Q: The target is an acyl-CoA thioesterase from Alkalihalobacterium: MNQVSTNTVKVRVCETDALGHISNISYFIYFEEARVEFFKRLSGEGAMKDLDIILAHTECNFVNQGYFDDTLTVTTFVERVGNSSIQLIHQIKNQKHQLIAEGKATVVYFDFQRQRSIPLTTKMKEQLNRFSISTPS

The starting design is a 90-residue minibinder: GPSYEIGADVRRSGDDLRAIISVDGVPVFEYSADLSEPYPPRVEPVELPDGTLLVVSINSRADGDEALLFVFLFDAETNELVAAQAFRIR

Here is the predicted structure of the unmutated complex.
Amino acid sequence: MNQVSTNTVKVRVCETDALGHISNISYFIYFEEARVEFFKRLSGEGAMKDLDIILAHTECNFVNQGYFDDTLTVTTFVERVGNSSIQLIHQIKNQKHQLIAEGKATVVYFDFQRQRSIPLTTKMKEQLNRFSISTPS
Amino acid sequence: GPSYEIGADVRRSGDDLRAIISVDGVPVFEYSADLSEPYPPRVEPVELPDGTLLVVSINSRADGDEALLFVFLFDAETNELVAAQAFRIR
Repeated sequence: MNQVSTNTVKVRVCETDALGHISNISYFIYFEEARVEFFKRLSGEGAMKDLDIILAHTECNFVNQGYFDDTLTVTTFVERVGNSSIQLIHQIKNQKHQLIAEGKATVVYFDFQRQRSIPLTTKMKEQLNRFSISTPS
Repeated sequence: GPSYEIGADVRRSGDDLRAIISVDGVPVFEYSADLSEPYPPRVEPVELPDGTLLVVSINSRADGDEALLFVFLFDAETNELVAAQAFRIR
């Protein structure tokens, strides 16, 4: 049974360029906020410290312009769950439901004291798969 | 509260994609796309009888034959997202 993770962003002037367009860097901030909210939901405690992860890769596809004062809906899906890695997809839509940007991120379950990746537990994989993309009929 | 279950019945022939979108097992919309187009077709929101707005889009992957079909349901009055599902299309 699949679930959706979502959060809302109201675009501030500091997140835009001189023409009022959302700057490219701001999209990566929105993706980071989405990842934080996603993992807070999984942890159930509202803090990232219960799931030790490191960002290994991220990218953005800029589809349409976004503007100051837009209300954005950021949605996060789990594309793939590996042994120690999680691949996420983000979709950003404006208040008119137009796709503005798409993001991808690869995060790795990580032991910061030992500086190495660690396997995801079966329980973590089960939780992640609740947000997975599906196979159609 | 209501929980919308989104399904898709997809047929693909080369670059020709057809998808029947269902909500709670009921077909509600037929989506079609030509995956060879440089831009995926824009889909206007479609108001469904249950008071939701359906938004469907496709994203073609650069290095593979796979595409991702995205289906969103928004509350037509509040504009809040009430359900979303993505489908891997081979």

Where do they meet?

A: The binder's strands cover a target sheet bearing F77, I89, Q91, K93 and H97, and pair with the target's tail around S134 and P136. All structures and outcomes here are computed, with binding judged from a model's score for the interface rather than measured.

Q: With the starting design as the template, what does L68N + F74V do?

A: It ranks worse. Both sit on binder strand 6, where L68 grazes target I89 and I133, and F74 rests against target H97. The variant has no reliable pose, and either substitution could be responsible.

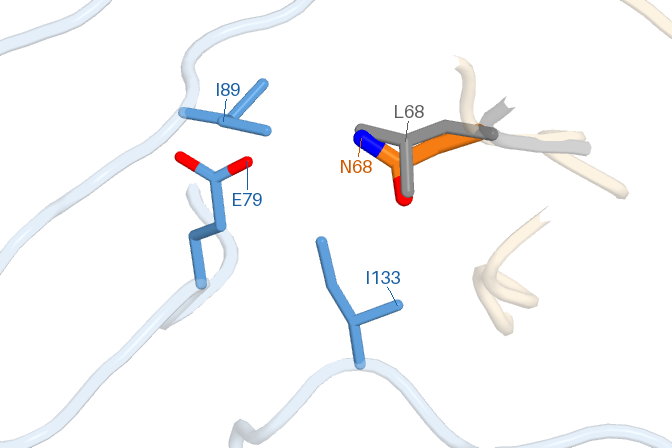
L68N near target E79, I89 and I133, with the old side chain gray, the new one orange and target residues blue. In every panel, a dashed line is a polar contact in that particular model; the text counts only contacts that most of the models share.

Q: What about F72Y + A84P?

A: The pair is predicted to be very harmful, leaving the pose uncertain. Binder F72 lies against target T75, F77, Q91 and K93, and A84 against target V4 and F77. Proline may disrupt strand 7, but its effect cannot be separated from tyrosine's.

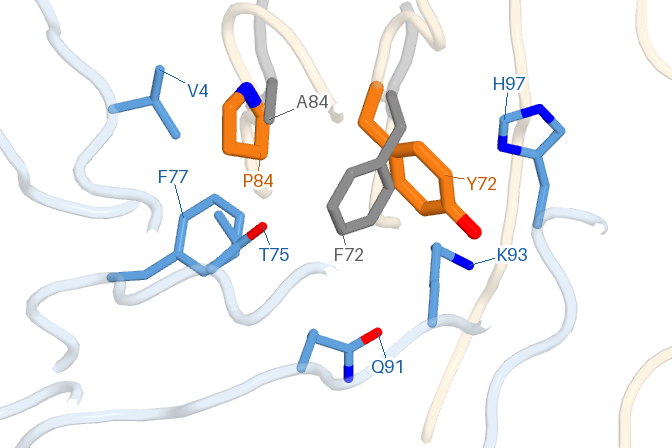
F72Y + A84P overlaid on the template's pose, near target V4, T75, F77, Q91 and K93.

Q: And I58V, on strand 5?

A: It ranks better and becomes the template. Neither side chain consistently touches the target, so the benefit is presumably indirect. Binder Y39 gains packing with target N61 and E102, and binder V55 with target K93.

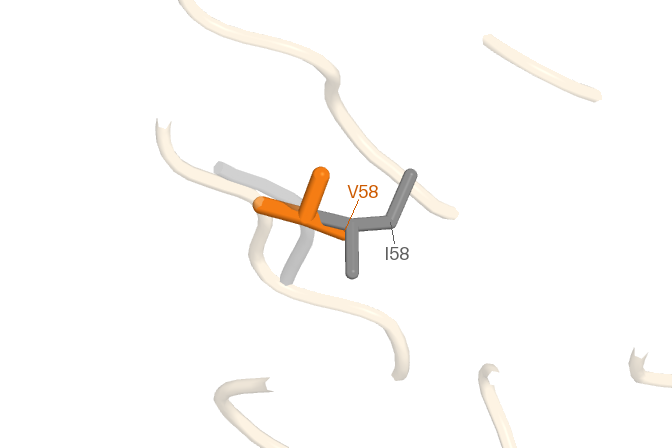
I58V, with no target residue near enough to show.

Q: How does A86N fare?

A: It is far inferior by the score. The binder's alanine nestles against target F77 and I133 while its backbone pairs with S134. With asparagine the binder docks differently, placing this residue by target F110 and Q115. The original spot probably has little room for a larger, polar group.

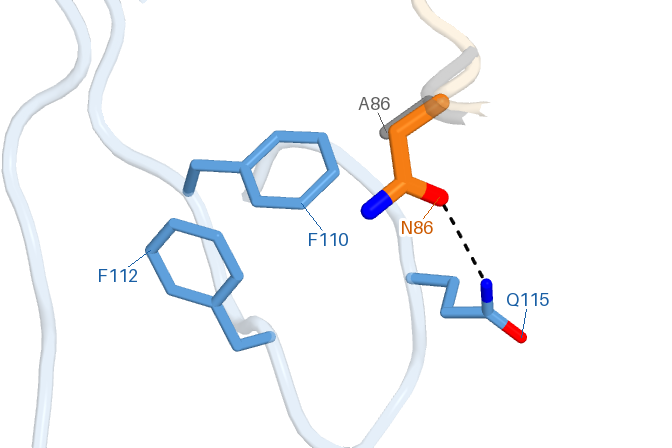
A86N in the new pose, with the old binder overlaid, near target F110, F112 and Q115.

Q: What happens with V55F?

A: It is expected to reduce affinity sharply. Valine on binder strand 5 fits against target K93 and H97, whereas phenylalanine yields no convincing pose, perhaps because the ring is too bulky.

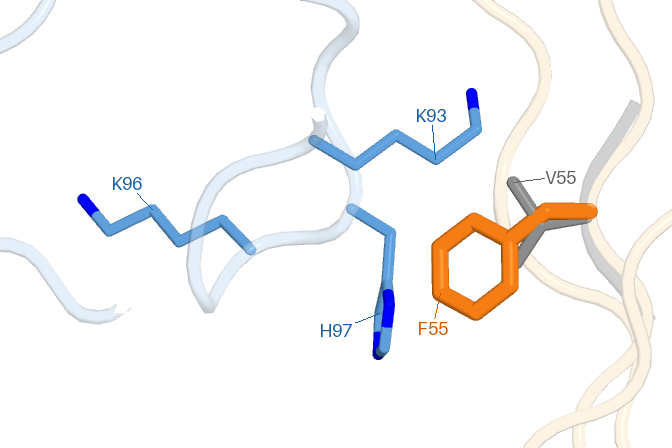
V55F overlaid on the template's pose, near target K93, K96 and H97.

Q: And R88M, on strand 7?

A: This ranks worse. Methionine keeps the packing with target I133 and the backbone pairing with S134, but loses arginine's hydrogen bond to the backbone of target E79. That bond seems to outweigh any repulsion from target R80.

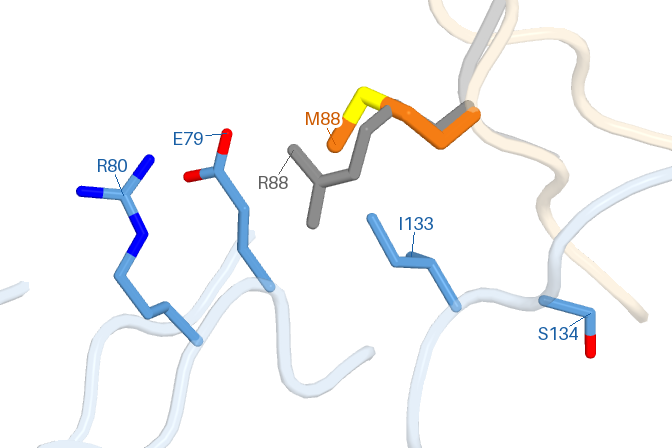
R88M near target E79, R80, I133 and S134.

Q: What does A8V + P41S do?

A: It is predicted to be beneficial and is carried forward. On binder strand 1, V8 adds packing with target P136 and still bonds to S137, although D9 and V10 lose their contacts there. Binder position 41 has no lasting contact before or after. The new packing may help, but neither substitution is tested alone.

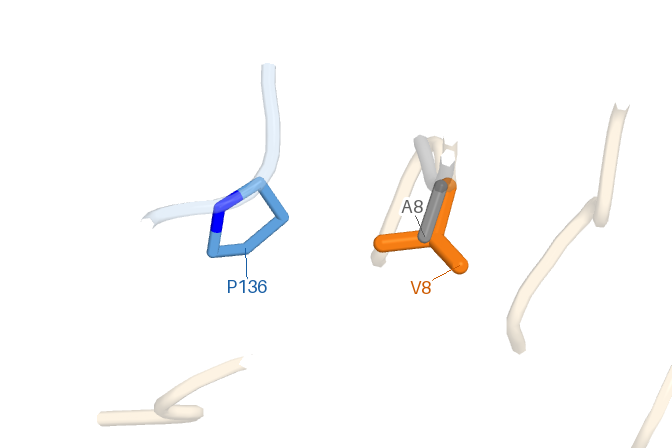
A8V beside target P136.

Q: How about Y39L + V55F?

A: The variant ranks far worse, with no dependable pose. It removes a binder loop tyrosine that hydrogen-bonds to target N61 and E102 and touches V63 and L99. V55F alone is already very harmful in the predictions, so leucine's share is unclear.

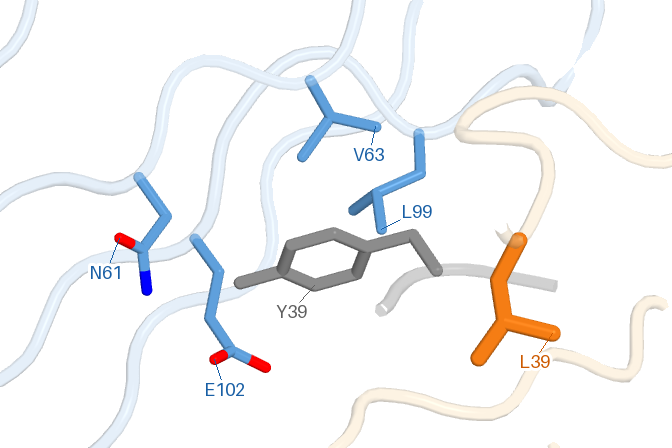
Y39L overlaid on the template's pose, near target N61, V63, L99 and E102.

Q: And F72L?

A: It is inferior by the score. Leucine keeps contact with target K93 but gives up T75, F77 and Q91, apparently losing the ring's coverage with nothing in return.

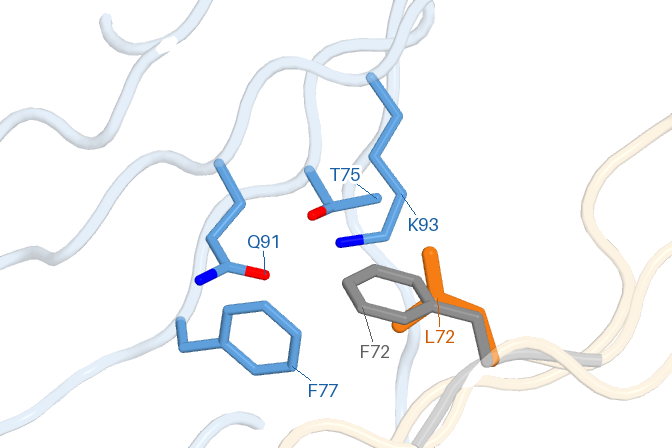
F72L near target T75, F77, Q91 and K93.

Q: What about F74Q?

A: It is predicted to be deleterious. The binder's ring lies against target T73 and H97. Glutamine hydrogen-bonds to H97 instead, while binder N79 loses its own bond to that histidine. Packing seems more valuable here.

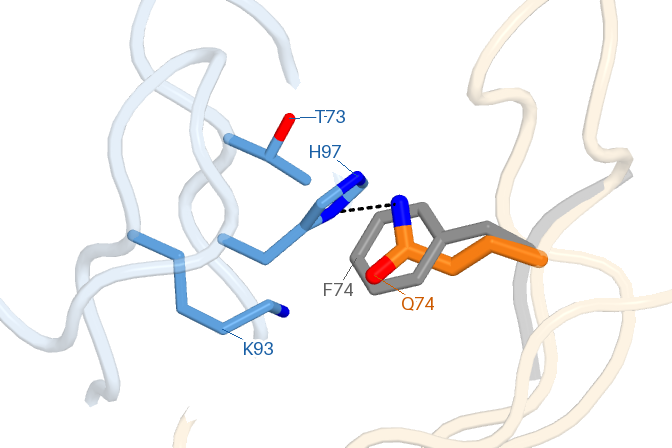
F74Q near target T73, K93 and H97.

Q: How does V71I + F72S fare?

A: It is expected to enhance affinity greatly and becomes the template. Serine trades the ring's broad packing for a hydrogen bond to target K93, while binder position 71 still makes no steady contact. Binder S57 also engages K93 more closely and V43 reaches target H97, though V8 loses its bonds to S137. A small polar residue may let the sheets settle around the lysine, but V71I could contribute too.

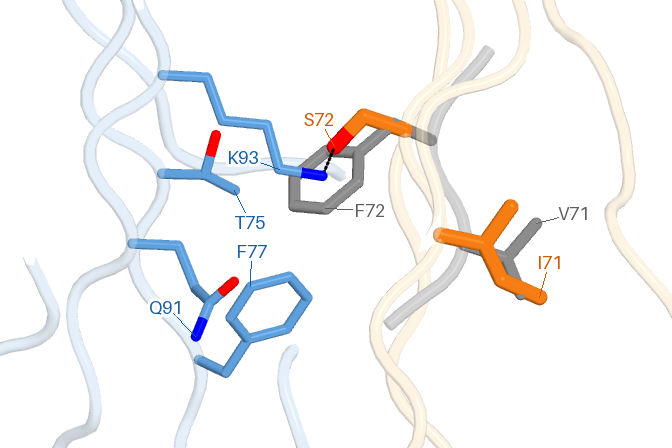
V71I + F72S near target T75, F77, Q91 and K93.

Q: And R61E + F70Q?

A: The pair ranks worse. Binder R61 forms a salt bridge with target E102 and sits near K104; glutamate bridges to K104 but faces E102's like charge. At binder position 70, glutamine keeps target Q91 but loses F77 and I89. Losing that hydrophobic contact is a plausible cause, though the charge reversal may matter as well.

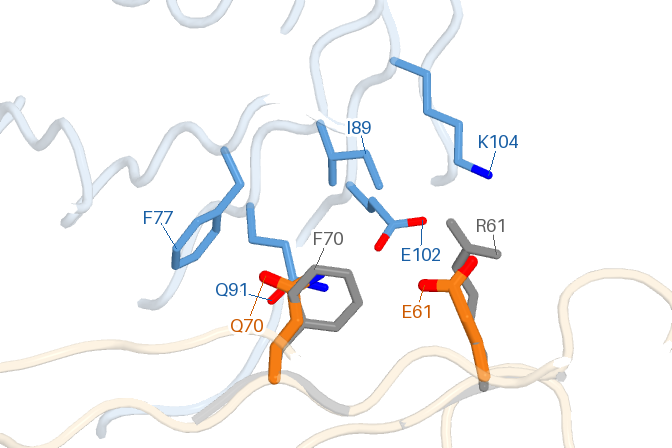
R61E + F70Q near target F77, I89, Q91, E102 and K104.

Q: What does R88I do?

A: It is predicted to be strongly deleterious. In this template, the binder's arginine forms a salt bridge with target E79. Isoleucine touches I133 and preserves the pairing with S134, but the bridge goes, as do binder S57's bonds to target K93. As with methionine, hydrophobic contact seems a poor replacement for reaching E79.

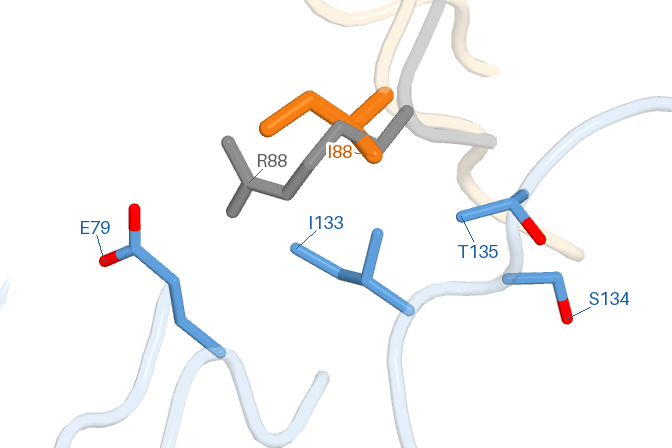
R88I near target E79, I133, S134 and T135.

Q: How about N59M, on strand 5?

A: That ranks far worse. The binder's asparagine hydrogen-bonds to target Q91 and K93 and touches L99. Methionine lies against target I89, E102 and K104 instead, suggesting that the lost polar bonds help align the sheets.

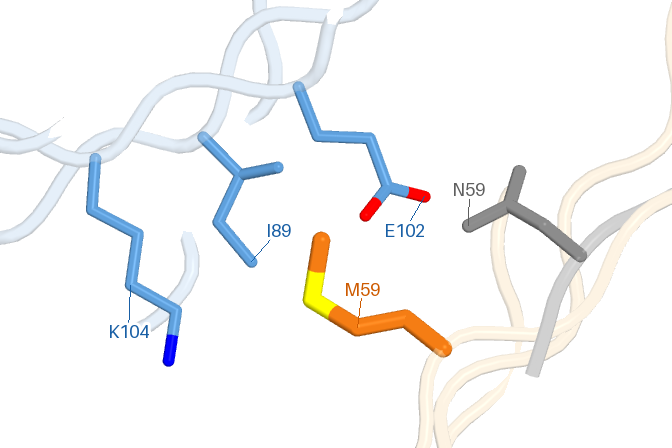
N59M in the new pose, with the old binder overlaid, near target I89, E102 and K104.

Q: And S57Y + F74Y?

A: A large drop in affinity is predicted. Binder S57 bonds to target K93 and the backbone of H97. Tyrosine keeps the H97 bond and reaches Q98 and L99, but the bonds to K93 vanish, including binder N59's. Binder Y74 retains only H97, losing T73 and K93. Crowding around the lysine is plausible, from either substitution.

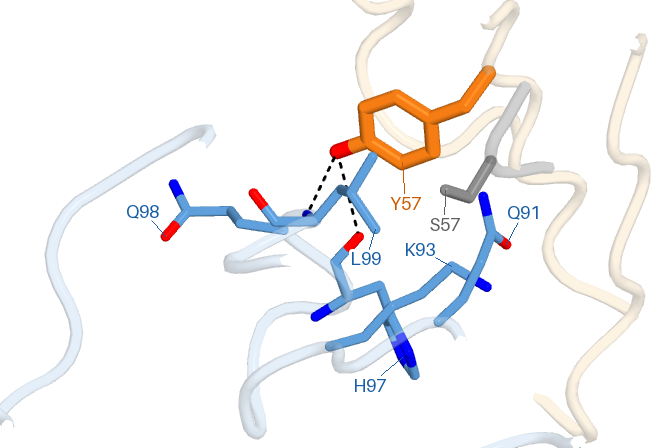
S57Y in the new pose, with the old binder overlaid, near target Q91, K93, H97, Q98 and L99.

Q: What happens with Y39L + F87H?

A: The variant is inferior by the score. Binder L39 keeps target V63 but loses N61. On strand 7, histidine still touches target P136 and swaps phenylalanine's packing on S134 for a hydrogen bond, while binder Q85 loses its bond to that serine. Either change could account for the decline.

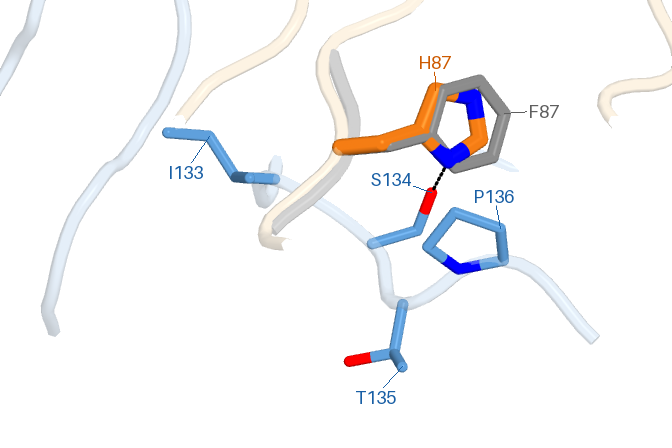
F87H near target I133, S134, T135 and P136.

Q: And F74Q + F87L?

A: It is predicted to be harmful. Binder Q74 keeps only target H97, losing T73 and K93, and L87 keeps P136 but loses S134. Since F74Q ranks worse by itself on an earlier template, leucine's effect remains uncertain.

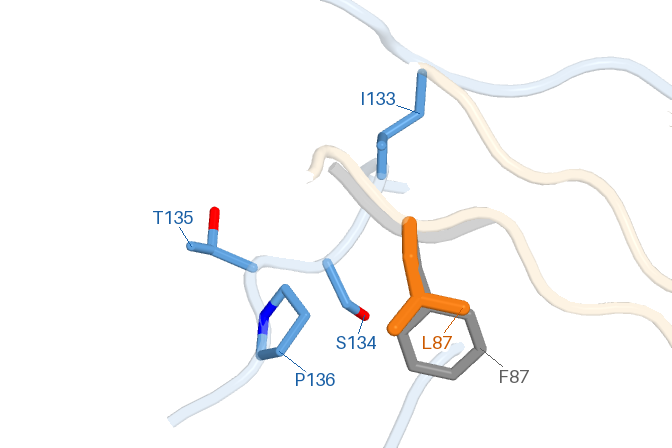
F87L near target I133, S134, T135 and P136.

Q: Which design is best overall?

A: The one carrying A8V + P41S + I58V + V71I + F72S, which ranks far better than the start and has a confidently predicted interface: GPSYEIGVDVRRSGDDLRAIISVDGVPVFEYSADLSEPYPSRVEPVELPDGTLLVVSVNSRADGDEALLFISLFDAETNELVAAQAFRIR

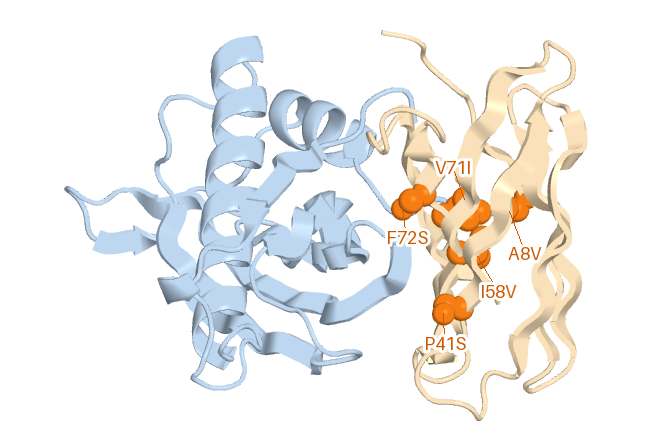
The final complex, with the target pale blue, the binder pale orange and side chains that differ from the start as orange spheres.

Q: What does this target want from a binder?

A: The predictions favor compact polar residues around target Q91 and K93, namely binder S57, N59 and S72, with the evidence clearest for N59. Beside them, they favor aromatic packing from binder F74 on target T73 and H97, and probably from F70 on target F77 and I89.

Along the target's tail, they favor a strand paired with S134, carrying a small A86 and an R88 that reaches target E79. Binder V8 and F87 cover target P136, and Y39 covers target N61 and V63, though these are varied only in combinations.

The changes to avoid, by these predictions, are a bulky ring at binder position 55, a larger polar residue at 86, hydrophobic replacements at 59 or 88, and trimming the ring at 72 to leucine or the ring at 74 to glutamine.